Binder changes against the biotin carboxyl carrier protein

The target was the bacterial biotin carboxyl carrier protein of acetyl-CoA carboxylase.

Target sequence: MNVKELKSILQALQDHEVSELTLETPDYKLTVKRGPEVQYVQAPATPPQPAPQNPPSPAPEAAQPKPEPKEEAVRYLEVKAPIVGTFYRAPSPEAEPYVKEGDRVRKGQVLCIIEAMKLMNEIESEFDGVVRKILVNNAEPVEYGQVLFLIEPA

Starting binder sequence: SELVKFLGKYFTLDELQELLMFMFAQFRARGGPSRASEIEREIYRAIAEAYRKKYWAERKAERANN

Predicted starting complex, target first:
Amino acid sequence: MNVKELKSILQALQDHEVSELTLETPDYKLTVKRGPEVQYVQAPATPPQPAPQNPPSPAPEAAQPKPEPKEEAVRYLEVKAPIVGTFYRAPSPEAEPYVKEGDRVRKGQVLCIIEAMKLMNEIESEFDGVVRKILVNNAEPVEYGQVLFLIEPA
Amino acid sequence: SELVKFLGKYFTLDELQELLMFMFAQFRARGGPSRASEIEREIYRAIAEAYRKKYWAERKAERANN
């Protein structure tokens, strides 16, 4: 398998709403699966027996995320990505993360790496404060200006 | 993890980077990485992990030679 073949497979994933991908090579058989009813896409809940009942508090699925920005009285400072690339929380694959939610940080303290074009860019906090949220998971793509951390001012 | 091992076995560092850039371009065309499906996120993460492991293995080898 080569890069061109894999790119074609990746394009097909986009074009066909695939829920499962199986790659079979002479050496390996690999399966990557997203749940066929990923709530992310909003399932065709046609068999709404709903009743899944225990608690039909479906609130969880879609609405939860934002119900209460109501406590906006707390203002968070945003640390944003200065470049596009891949977000990493630690200085190397085997190292501990630079910070975690709840940690105090100082202006100039390294919070993460964004790697682009074989360059590891250390991203420093612009603020003193407490890391209240880390909005990006390790090894995920980030765009220029994307918010990475929410800092509560100290 | 099996996907990470497969990717590291069959692709060079440059090829892994090319794949990451390709997927990112697809995400951007659709409105950004937040629009990626769960499968696409898993594949991207696996490529990124393979890339990072290979990157650091090559740096470690370079230090051992000096």
């Amino acid at each position: 398998m080569n890069v061109k073949e894999l790119k074609s497979i990746l394009q097909a994933l986009q074009d066909h709403e695939v829920s499962e991908l199986t790659l079979e090579t002479p050496d390996y058989k690999l399966t990557v699966k997203r749940g066929p009813e990923v709530q992310y896409v909003q399932a065709p809940a046609t068999p709404p027996q709903p009743a899944p009942q225990n608690p039909p508090s479906p609130a969880p699925e879609a609405a939860q995320p934002k119900p209460e920005p109501k406590e906006e009285a707390v203002r968070y400072l945003e640390v944003k990505a200065p470049i596009v690339g891949t977000f990493y929380r630690a200085p190397s694959p085997e190292a501990e993360p630079y910070v975690k939610e709840g940690d105090r940080v100082r202006k100039g303290q390294v919070l993460c790496i964004i790697e682009a074009m074989k360059l590891m860019n250390e991203i420093e906090s612009e603020f003193d404060g407490v890391v209240r949220k880390i909005l990006v998971n390790n090894a995920e793509p980030v765009e220029y200006g994307q918010v990475l951390f929410l800092i509560e001012p100290a | 993890s099996e996907l990470v091992k497969f990717l590291g076995k069959y692709f060079t560092l440059d090829e892994l980077q090319e794949l990451l850039m390709f997927m990112f371009a697809q995400f951007r065309a659709r409105g950004g990485p937040s629009r990626a499906s769960e499968i696409e996120r898993e594949i991207y993460r696996a490529i990124a992990e393979a890339y990072r492991k290979k990157y650091w293995a090559e740096r470690k080898a370079e230090r051992a030679n000096n």

All structures and outcomes described here were computed, and none has been confirmed by experiment.

The first design changed the binder's third helix with Y44W and R52K, and the result was a large predicted loss. In the starting binder, Y44 hydrogen-bonded to target T86 and lay against E140 and P141, while binder R52 rested on target Y88, S92 and P93 and bonded to the backbone of A90 and P91. The variant could not be placed reliably on the target, so neither change could be singled out.

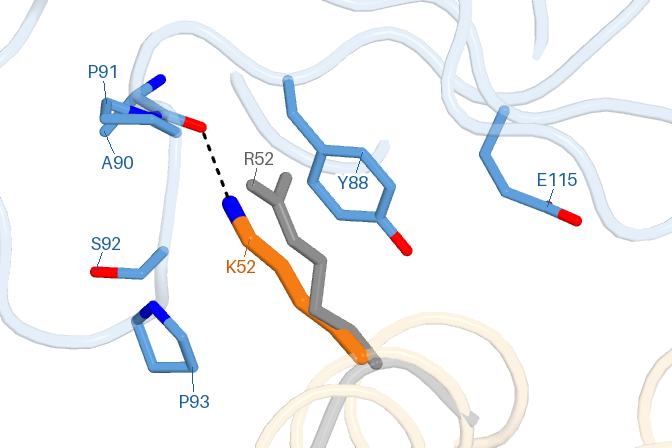
R52K, with the old side chain in gray, the new one in orange, and target residues including Y88, S92 and P93 in blue. Each close-up shows one of several predicted models, with close polar atoms joined by dashes; some don't hold up in repeat predictions, and the text doesn't count them.

G32H with A48Y, again made from the starting binder, also brought a large predicted loss. Binder G32 had only grazed target E143, whereas binder A48 sat against target Y88 and A139, with a backbone hydrogen bond to Y88. A tyrosine may be too big for so close an approach, though there was no dependable model of the complex, and the loop glycine was replaced too.

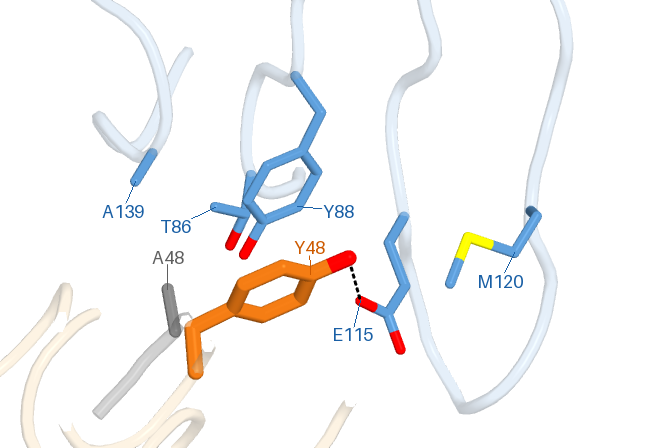
A48Y beside target T86, Y88 and A139.

F6M, in the first helix, left the prediction essentially unchanged. The phenylalanine had touched target M1, T25, Y28 and L30, and methionine kept only Y28. Either those contacts mattered little or new ones elsewhere, such as binder M21 against target M117, made up for them. The starting binder remained the best design so far.

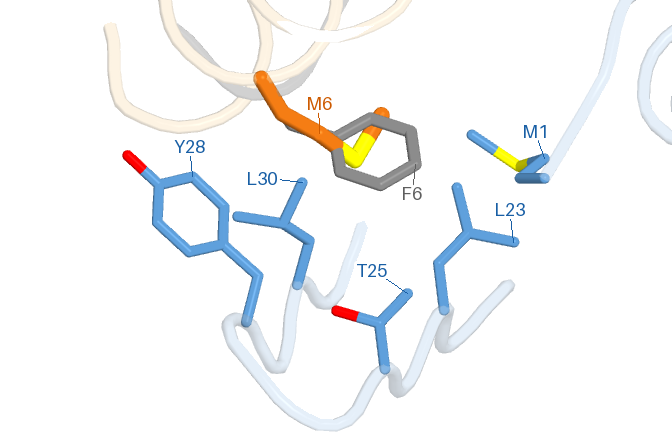
F6M among target M1, T25, Y28 and L30.

P33V, in the loop between the second and third helices, gave a predicted gain. Valine kept the proline's contacts with target P141 and E143 and added a backbone hydrogen bond to E143. Proline has no amide hydrogen to donate, so making one available is a plausible explanation. Binder Q26 also traded its hydrogen bond to target Q11 for one to the backbone of L10. This became the best design so far, and V33 was carried forward.

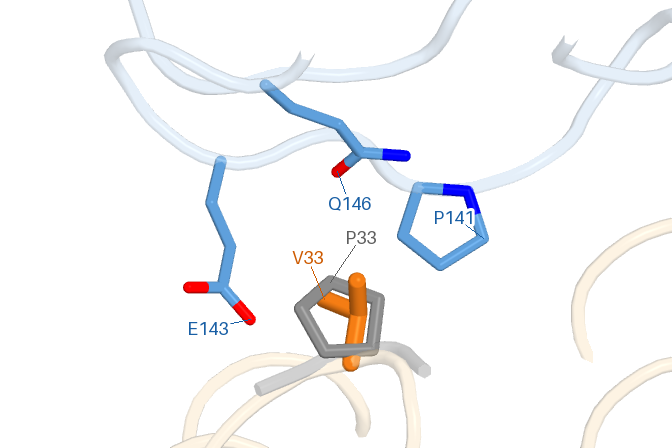
P33V next to target P141, E143 and Q146.

A large predicted loss followed when Q26H and Y51R were added. Binder Q26 had hydrogen-bonded to target Q14 and the L10 backbone, and binder Y51 to target E115. Although arginine might seem a natural partner for that glutamate, no convincing bound arrangement emerged. The reach and shape of either original side chain may have mattered.

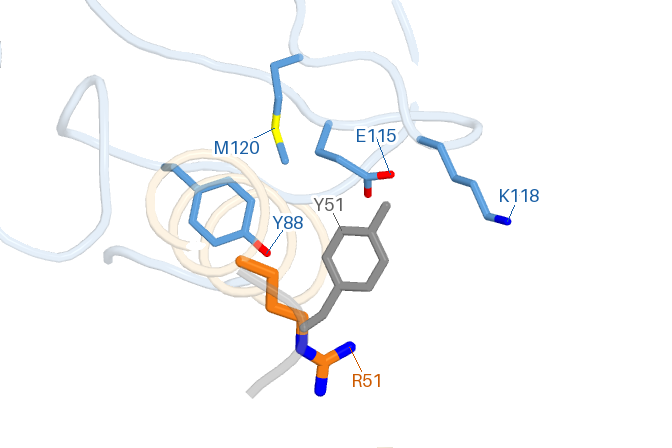
Y51R, laid onto the earlier design's pose, near target Y88, E115, K118 and M120.

Pairing L19F with Y44I produced another large predicted loss. Binder L19 had nestled against V3 and L6 in the target's N-terminal helix, where a ring might crowd it. Isoleucine at position 44 could not supply the tyrosine's hydrogen bond to target T86. Both explanations remained tentative, since the variant's placement was uncertain.

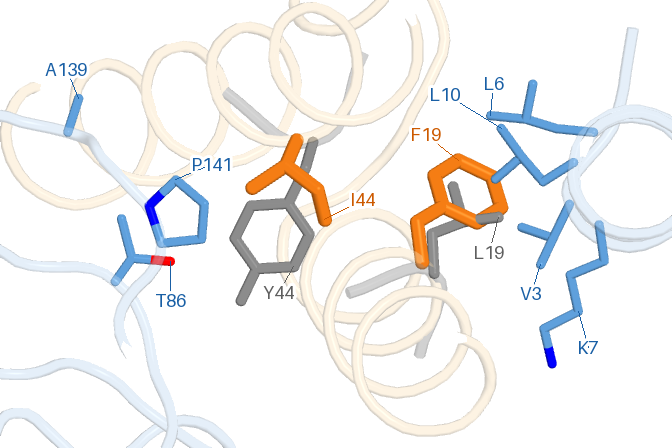
L19F and Y44I with target residues including V3, L6, T86 and P141.

The next design combined F24Y with V33P and showed a predicted loss. Binder Y24 gained a hydrogen bond to the backbone of target V142, but of the phenylalanine's packing against V84, P141 and V142 it retained only P141. Restoring proline removed the backbone bond to target E143. That reversal of the earlier gain could be enough to explain the result, leaving the tyrosine's own effect unclear.

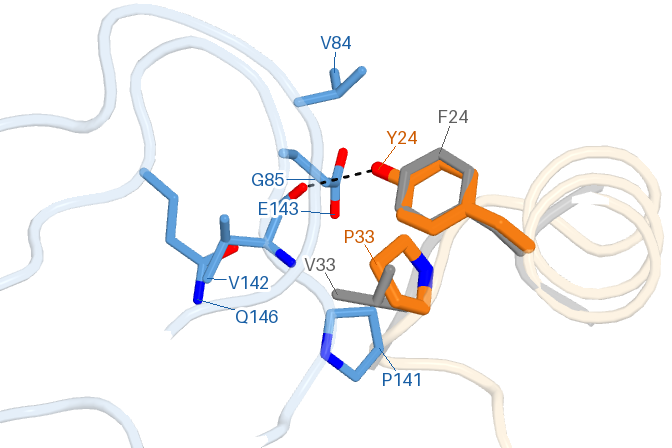
F24Y and V33P alongside target V84, P141, V142 and E143.

On its own, A48G led to a predicted loss. The backbone hydrogen bond to target Y88 survived, but the packing against Y88 and A139 went with the methyl group. Alanine probably filled a small space there, and glycine's flexibility may also have made the helix less stable.

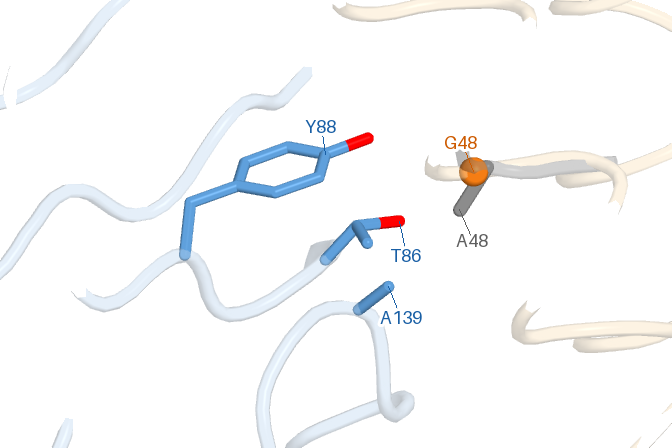
A48G facing target T86, Y88 and A139.

M23W, in the second helix, came out as a predicted loss. Tryptophan kept the methionine's contact with target L10 and also reached Q14. However, binder Q26 lost its bond to the target's L10 backbone, and binder A48 no longer packed against target Y88. The bulky ring may have won its extra contact at the expense of the wider fit.

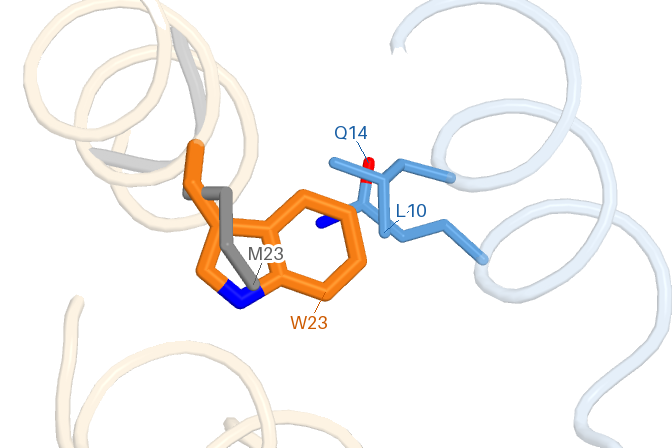
M23W beside target L10 and Q14.

E2L and I39L together made no appreciable difference to the prediction. Binder position 2 exchanged a contact with target Y28 for one with L30. Leucine at 39 stayed on target L13, V18, E20 and V32, giving up L21 and picking up S19 and K33. That patch appeared to accept either aliphatic shape, and neither change was kept.

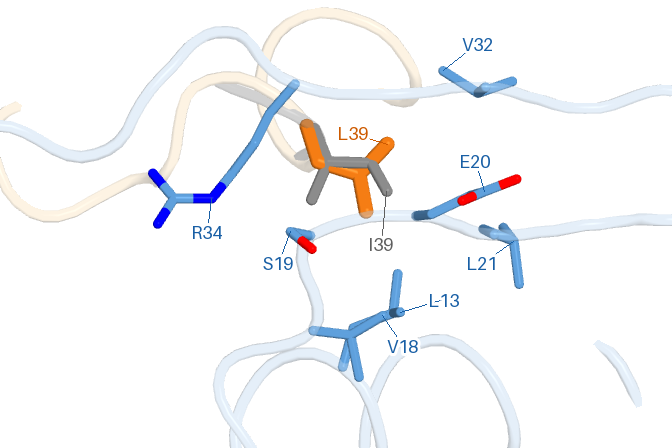
I39L among target L13, V18, E20 and V32.

With F22R and G32R, the outcome was a predicted loss. Binder F22 had lain against target K7 and L10, whereas the arginine merely brushed M1. Position 32 remained at the fringe of target E143. The binder also shifted, and its F6 and F11 lost contacts with target M1 and N2, respectively. Removing a hydrophobic ring from the target's helix seemed the likelier cause, though it was not tested alone.

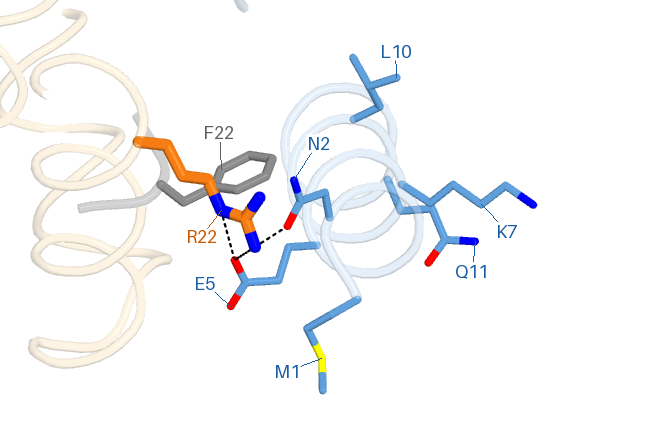
F22R with target M1, K7, L10 and Q11.

F22Y with R45P caused a large predicted loss. Binder R45 had touched target A139 and formed a salt bridge with E140. Proline would remove that charge and probably disrupt the third helix, while tyrosine at 22 would bring a hydroxyl to the ring lying on target K7 and L10. The modelled complex was too uncertain to distinguish these effects.

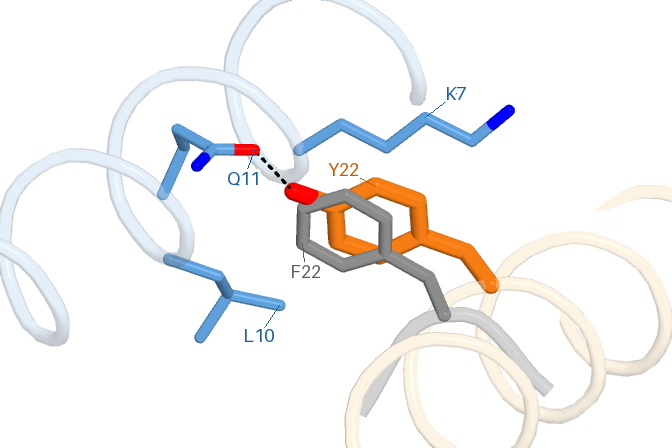
F22Y near target K7, L10 and Q11.

The prediction held level with E38A. The glutamate had only skimmed target R34 and G35, and alanine settled against R34. The acidic group evidently contributed little despite the nearby arginine. The binder carrying only P33V was still the best design so far.

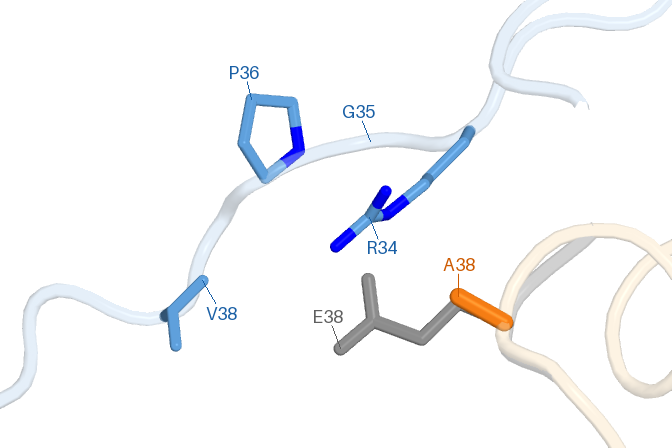
E38A next to target R34, G35 and P36.

E42R and R52F, both in the third helix, yielded a large predicted gain. Where binder E42 had hardly reached target V32 and K33, arginine lay along V32 and hydrogen-bonded to the K33 backbone. Phenylalanine at 52 gave up the bonds to the backbone of target A90 and P91, kept Y88, S92 and P93, and added M120. A ring plausibly suits that tyrosine, proline and methionine surface, but the credit could not be divided between the changes. Both were carried forward with V33 in the new best design so far.

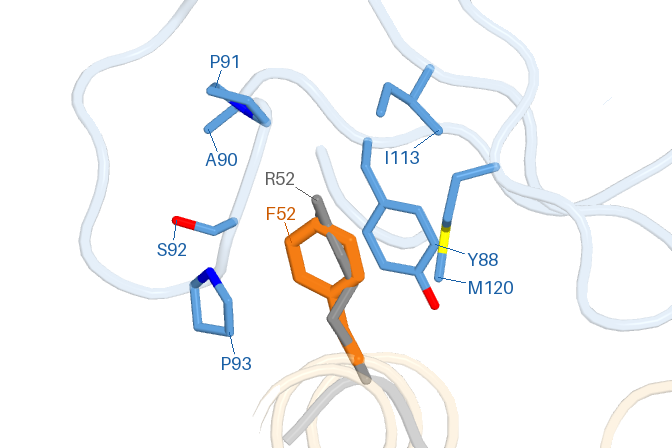
R52F among target Y88, S92, P93 and M120.

F6N was neutral in the prediction. Asparagine held on to target Y28 and let go of M1 and L30. As with methionine earlier, shedding the ring's contacts cost little, which suggested that this position carried little of the interface.

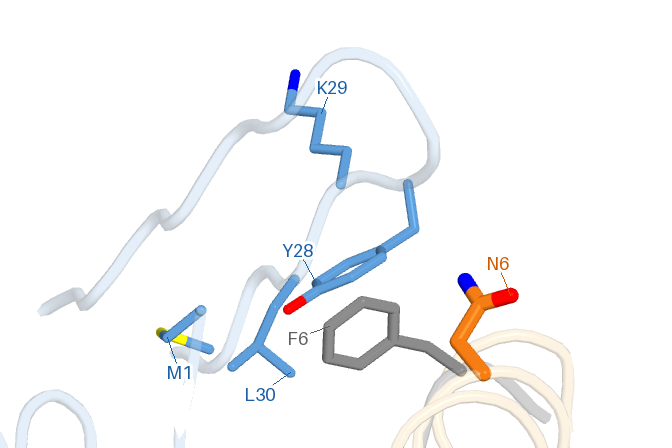
F6N beside target M1, Y28 and L30.

Neither a predicted gain nor a loss came from L20K. Leucine had scarcely met target T86, while lysine hydrogen-bonded to it and formed a salt bridge with E115. The cost of taking water away from charged groups may have offset these bonds, but the contacts alone did not explain the flat result.

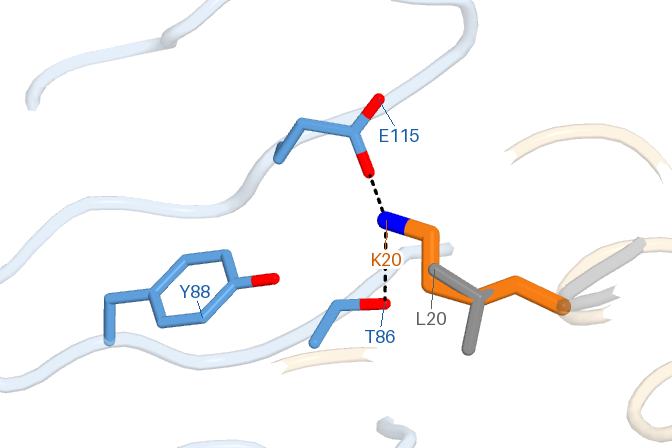
L20K with target T86, Y88 and E115.

Reversing a charge with K53E likewise left the prediction about where it was. Both side chains rested on target P93, presumably through their methylene groups, so the sign of the charge seemed unimportant. A salt bridge appeared between binder K60 and target E94 without evident benefit.

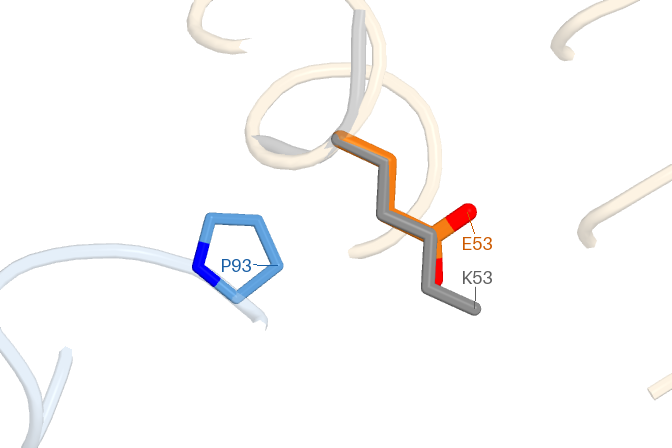
K53E next to target P93.

A48V resulted in a large predicted loss. Valine touched target T86 as well as Y88 and A139, but the backbone hydrogen bond to Y88 disappeared, as did the salt bridge from binder R45 to target E140. The branched side chain probably wedged the helix away from the target. Together with the glycine and tyrosine variants, this pointed to a space about the size of a methyl group.

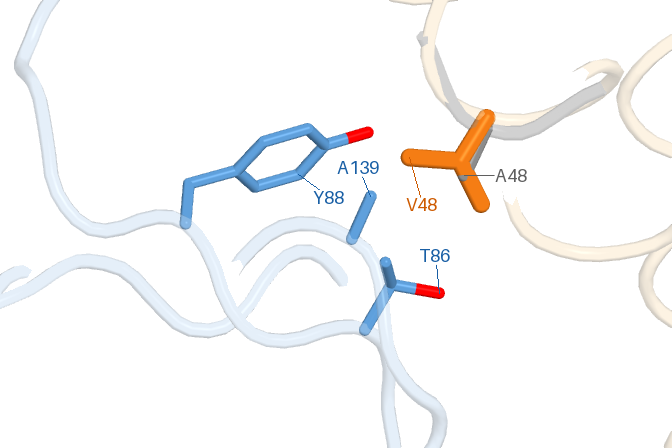
A48V facing target T86, Y88 and A139.

The best design overall carried P33V, E42R and R52F. It represented a large predicted gain over the starting binder, and its interface was modelled with confidence.

Final binder sequence: SELVKFLGKYFTLDELQELLMFMFAQFRARGGVSRASEIERRIYRAIAEAYFKKYWAERKAERANN

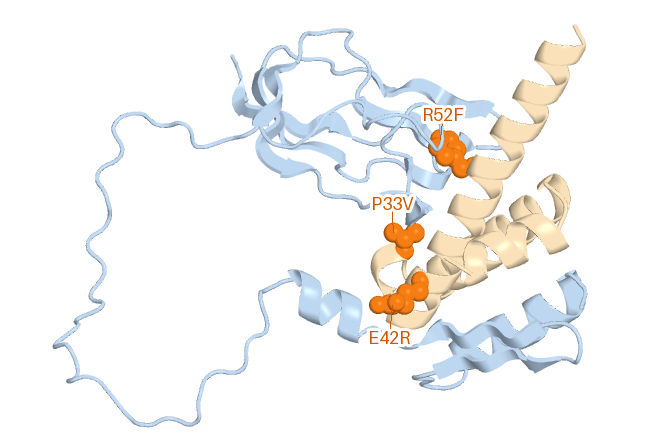
The final complex, with the target in pale blue, the binder in pale orange, and the side chains from P33V, E42R and R52F as orange spheres.

For this target, the predictions favored a close fit of the binder's third helix against target T86, Y88 and A139. The clearest preference was for alanine at binder position 48, which packed there while preserving a backbone hydrogen bond. In the binder's loop, position 33 did better with valine than proline, probably because its backbone could bond to target E143. Phenylalanine at 52, against target Y88, P93 and M120, was favored jointly with arginine at 42, which reached the backbone of target K33.

The best design also kept hydrophobic binder residues L19, F22 and M23 on the target's N-terminal helix, F24 on target V84 and P141, and an aliphatic residue at 39 against target V18 and V32. Binder Q26, Y44 and Y51 supplied hydrogen bonds to target Q14, T86 and E115, respectively. Most of these positions were changed only in pairs, so their individual requirements were less certain.

The predictions argued against shrinking or enlarging binder A48, placing tryptophan at 23 or restoring proline at 33, and more tentatively against a charge at 22 or a proline within the third helix. Binder positions 6, 38 and 53 tolerated the changes tried, and an extra salt bridge was not in itself enough for a predicted gain in binding.